# A nanobody interface with a KTSC domain-containing protein

This site asks a binder to cover a patch of leucines and aromatic rings while also accommodating the arginines and aspartates around it. Nonpolar surface has to be buried without leaving charged groups stranded away from water or a partner. The target is a KTSC domain-containing protein from the Rhizobium/Agrobacterium group, and the binder is a nanobody. All structures and binding effects here are computed, and none has been measured.

Target sequence: MMPVTVKMSAWQQDQLVREPTLLTAVGLRETLLVTLDYDEARVNFVCRRVEETGTYELEGLPDTVVYTFEKILHS

Starting nanobody: EVQLVESGGGLVQAGGSLGLSCSASGLILDLVANGWYRQAPGKQREFVARIVPSKRTEYADTVKGRFTISRDNAKNTVYLQMNSLKPEDTAVYYCSSLDLLLYDYWGQGTLVTVSS

Numbering runs sequentially along each chain and follows no antibody scheme. Substitutions are always in the binder, and target residues are marked as such. Each variant is built on and compared with the reference, meaning the best design so far.

## CDR1 and CDR2 around target D37 and Y38

In L31Y/V52Y/P53L, the original L31 packs against target L58 and Y67 and makes a backbone hydrogen bond to target Y38. V52 rests on target D37, and P53 on target Y38. Given these substitutions, predicted binding drops sharply. No reliable bound structure emerges. Three larger side chains may crowd the interface, though their effects cannot be separated.

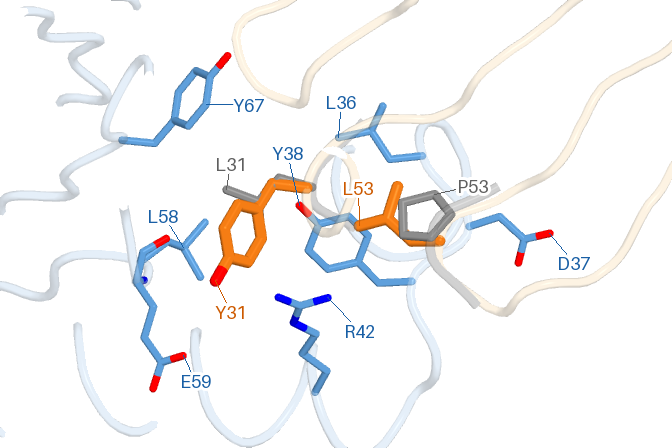
L31Y and P53L overlaid on the reference pose near target D37, Y38 and L58, with old side chains gray, new ones orange and target residues blue. In every panel, a dashed line is a polar contact in that particular model; the text follows the consensus of the predictions, so the two can differ.

L31V/V52H/D99A changes the same contacts at 31 and 52, along with D99 in CDR3, which forms a salt bridge with target R18 and both hydrogen-bonds to and packs against target Y67. The combination is a large predicted loss for binding. The model cannot place it confidently. Alanine can make neither polar interaction, which is one plausible cause among the three changes.

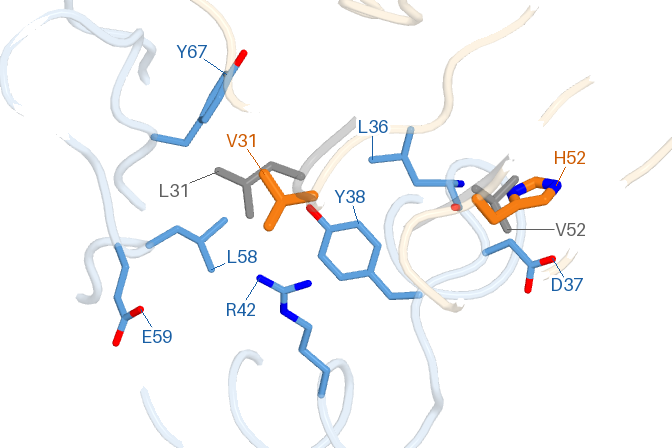
L31V and V52H overlaid on the reference pose near target D37, Y38, L58 and Y67.

## CDR3 between the target's helix and strands

L100V shortens a side chain that lies against target L32, L36, Y67 and F69. Relative to the reference, this variant is predicted to improve binding. V100 gives up target L32 but keeps the other three, and binder L102 gains contact with target T31. The smaller, branched residue may let the loop settle better while still covering the hydrophobic patch. L100V is carried forward into the new reference.

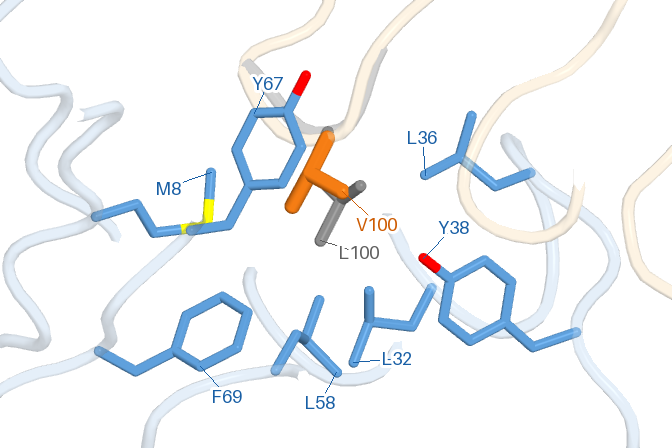
L100V among target L32, L36, Y67 and F69.

D99F puts an aromatic ring in place of the carboxylate that engages target R18 and Y67. In modelled binding, the variant is severely impaired, with no dependable pose. Phenylalanine adds bulk and can form neither the salt bridge nor the hydrogen bond. This position probably needs a small acidic partner for the arginine, a reading that also fits the earlier variant containing D99A.

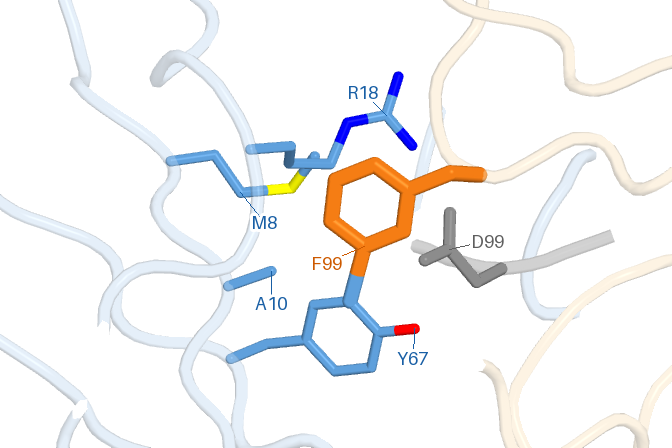
D99F beside target M8, A10, R18 and Y67.

L27D/R56Y/L101I spans all three loops. L27 only grazes target T64, V65 and Y67, R56 forms a salt bridge with target D37, and L101 lies across target M8, S9, A10, R18 and Y67. With this variant, binding is expected to fall far below that of the reference. No convincing complex forms in the model. The new charge at 27, the missing charge at 56 and the altered branching at 101 could each contribute.

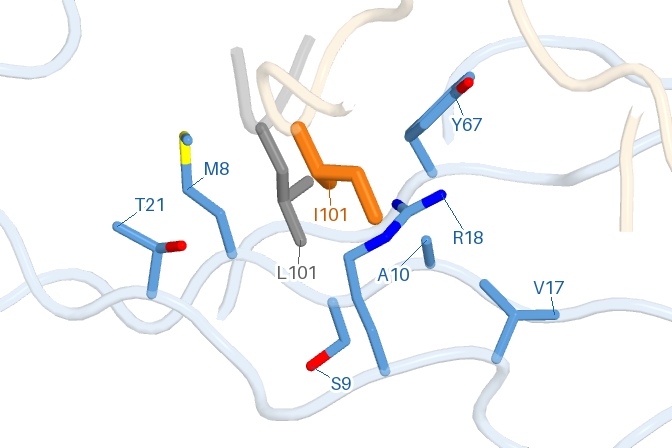
L101I overlaid on the reference pose near target M8, S9, A10 and R18.

## The three loops around target L36 to Y38

L31I/V52S/L102M alters the leucine on target Y38, L58 and Y67, the valine on target D37, and the leucine on target T31 and T35. Given these substitutions, predicted binding rises. I31 preserves the contacts of leucine, S52 adds a hydrogen bond to target D37, and M102 packs on target T35 and L36. Elsewhere, binder S54 gains a hydrogen bond to target D37, binder L27 packs on target Y67, and binder I28 reaches target L61.

A hydroxyl plausibly suits the target's carboxylate better than valine does, and flexible methionine may follow the helix more closely. No single substitution can be credited, and all three join L100V in the reference.

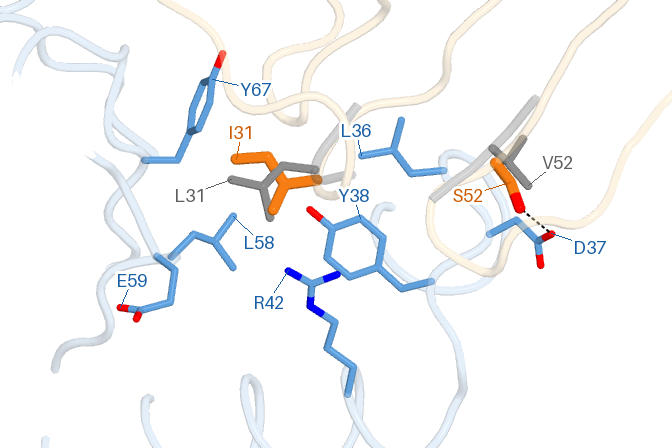
L31I and V52S near target D37, Y38, L58 and Y67.

## Contacts at target R18 and Y38

Y103R replaces a tyrosine that packs against target R18. The substitution is a major predicted loss for binding, and the bound arrangement becomes uncertain. An aromatic ring is a good neighbor for a guanidinium group, whereas a second arginine probably brings charge repulsion.

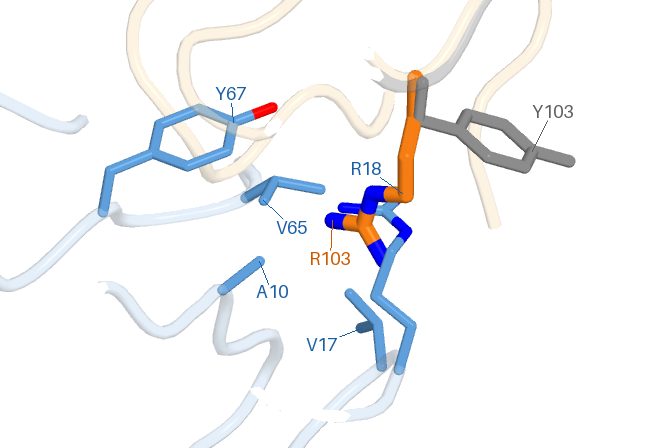
Y103R overlaid on the reference pose near target V17, R18 and Y67.

D30E/I31M/M102L changes D30, whose backbone hydrogen-bonds to target R42, I31 on target Y38, L58 and Y67, and M102 on target T35 and L36. The predicted effect is to reduce binding greatly. E30 has no consistent partner, and M31 keeps the backbone bond to target Y38 but loses its packing. L102 only brushes target T31 and T35, and binder L27 leaves target Y67. Weaker hydrophobic packing at several points is a likely explanation.

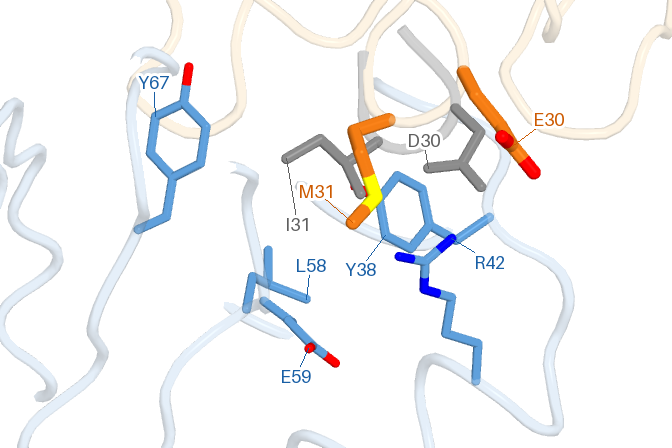
I31M and D30E near target Y38, R42, L58 and Y67.

I31S changes only the isoleucine that packs on target L58 and Y67 and bonds through its backbone to target Y38. Computed binding is badly impaired, and no pose can be trusted. Serine has the same backbone groups but little nonpolar surface, so the side-chain packing appears to matter.

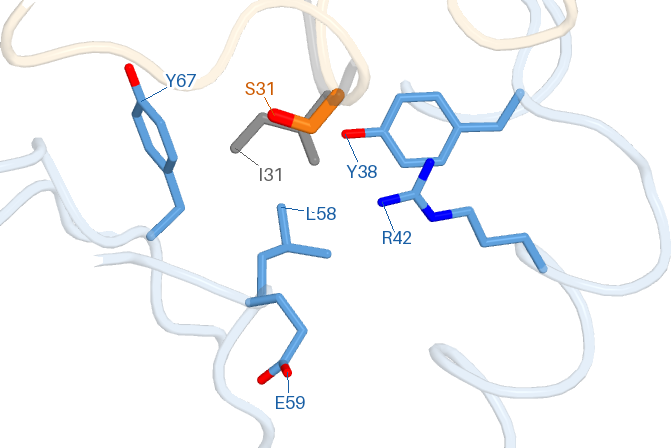
I31S overlaid on the reference pose near target Y38, L58 and Y67.

Y105D replaces a tyrosine that hydrogen-bonds to target R18. Binding is expected to decrease steeply from the reference, and the model finds no clear way to dock the variant. Although aspartate complements arginine in charge, it is much shorter than tyrosine and may not reach. It could also repel binder D99, which already pairs with that arginine.

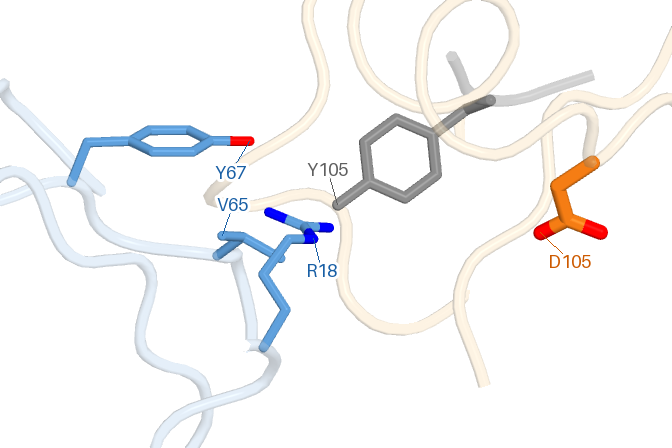
Y105D overlaid on the reference pose near target R18, V65 and Y67.

P53S removes the proline ring that sits against target Y38. With this one substitution, predicted binding drops heavily, leaving no well-defined complex. Proline offers a compact nonpolar face to the aromatic ring and restrains the CDR2 backbone, and serine probably does both jobs less well.

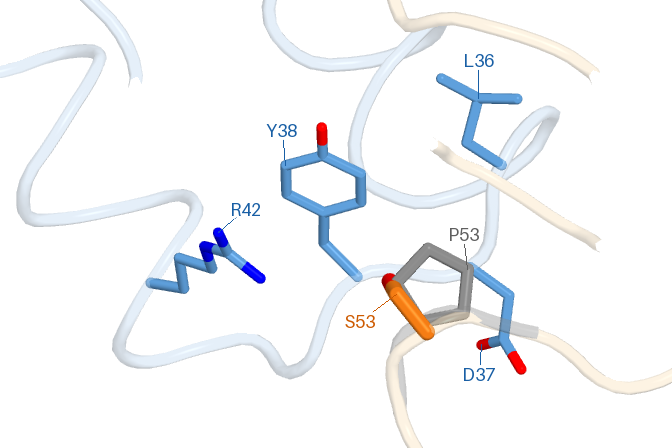
P53S overlaid on the reference pose near target D37 and Y38.

## The target's helical face and neighboring sites

A33V enlarges a residue that makes only glancing contact with target L36. The substitution is predicted to be roughly binding-neutral. V33 now packs on target L36, but binder L98 and V100 lose that contact, and binder I31 loses target L58. The added bulk seems to redistribute packing without improving it, and the reference keeps A33.

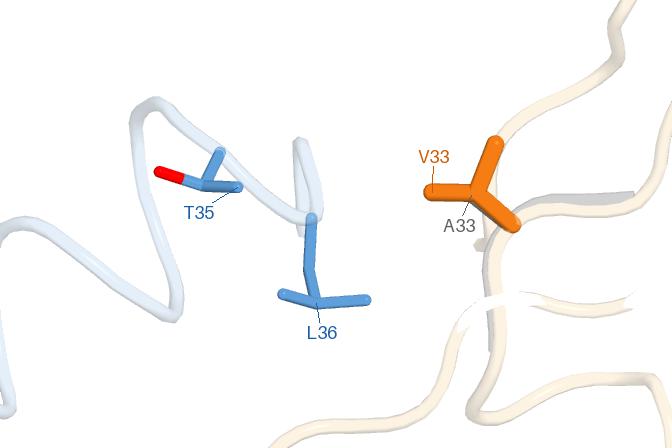
A33V beside target T35 and L36.

P53S/L101E/Y103R alters the proline on target Y38, the leucine across target M8, S9, A10, R18 and Y67, and the tyrosine on target R18. The variant is predicted to reduce binding drastically, and it has no credible pose. P53S and Y103R each do this alone, so the result says little about glutamate at 101.

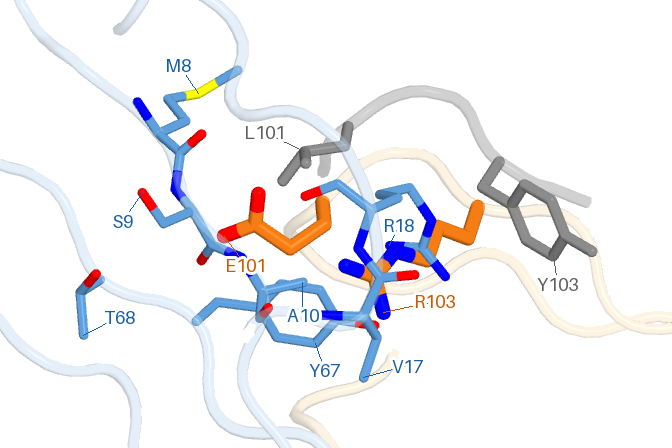
L101E and Y103R overlaid on the reference pose near target M8, A10, R18 and Y67.

## CDR1 and CDR2 near target R42

D30S/P53S/M102L changes the residues that meet target R42, target Y38, and target T35 and L36, respectively. Modelled binding is impaired. S30 only skims target E59, S53 still packs on target Y38, and L102 shifts to target T31. Binder L27, S54 and L98 lose their packing on target Y67, D39 and L36, respectively, which suggests a generally looser fit. The contacts do not explain why this combination fares less badly than P53S alone.

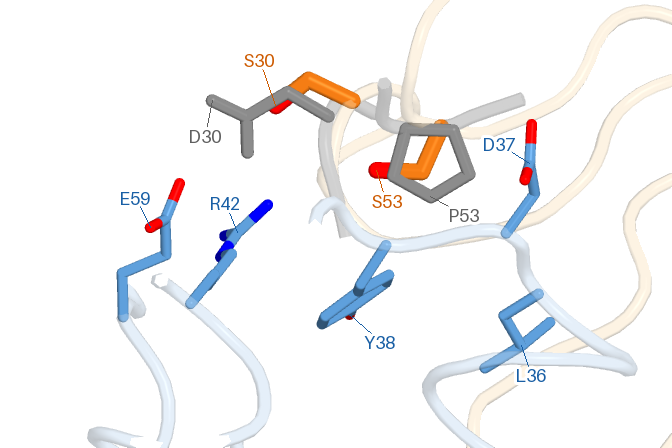
P53S and D30S near target Y38, R42 and E59.

D30E lengthens the acidic residue whose backbone hydrogen-bonds to target R42. Binding is expected to stay about level with the reference, which keeps D30. E30 makes only marginal contact with target R42, so that hydrogen bond appears dispensable. The loss with D30E/I31M/M102L therefore more likely comes from the other two substitutions or from the combination.

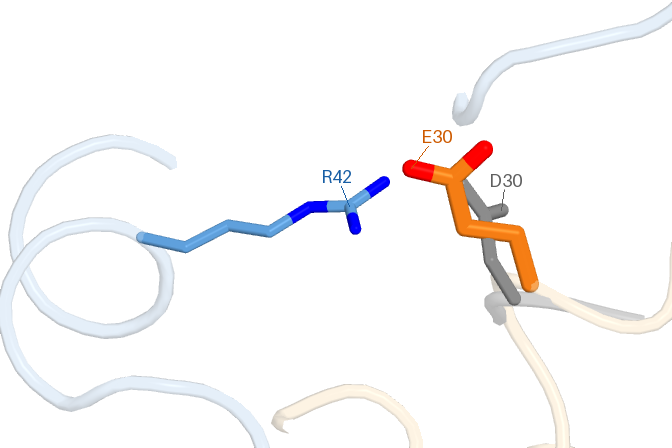
D30E beside target R42.

G26E/D30G/P53L replaces G26, which makes a backbone-to-backbone hydrogen bond with target V65, along with D30 at target R42 and P53 on target Y38. Given these substitutions, predicted binding falls sharply, with no reliable placement. Moving a glycine within CDR1 may change the loop's shape, and the proline is lost as well, but the cause is not isolated.

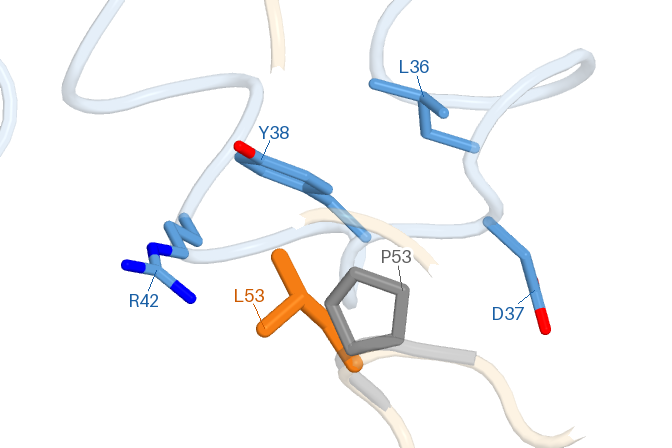
P53L overlaid on the reference pose near target D37, Y38 and R42.

## What the target wants from a binder

The best design carries L31I/V52S/L100V/L102M. Its modelled interface is confident, and its predicted binding is far better than that of the starting nanobody.

Best design: EVQLVESGGGLVQAGGSLGLSCSASGLILDIVANGWYRQAPGKQREFVARISPSKRTEYADTVKGRFTISRDNAKNTVYLQMNSLKPEDTAVYYCSSLDVLMYDYWGQGTLVTVSS

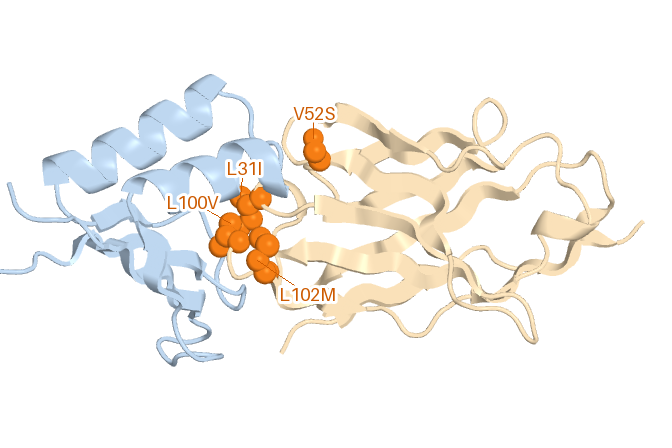
The whole complex, with the target pale blue, the binder pale orange and side chains that differ from the start as orange spheres.

The predictions favor a closely fitted hydrophobic center. Binder position 31 suits isoleucine or leucine against target L58 and Y67, and position 100 prefers valine to leucine against target L36, Y67 and F69. L101 covers the target strand from M8 to A10 and M102 meets the helix at target T35 and L36, although neither position is tested alone.

Around target R18, the predictions favor an acid at binder position 99 and tyrosines at 103 and 105. In CDR2, they favor P53 against target Y38, with S52, S54 and R56 supplying polar partners for target D37. Support for those last three rests on contacts and combined substitutions.

The changes to avoid, by the same predictions, are serine at binder position 31 or 53, phenylalanine in place of the acid at 99, arginine at 103 and aspartate at 105. Glutamate at 30 and valine at 33 are tolerated but bring no predicted gain.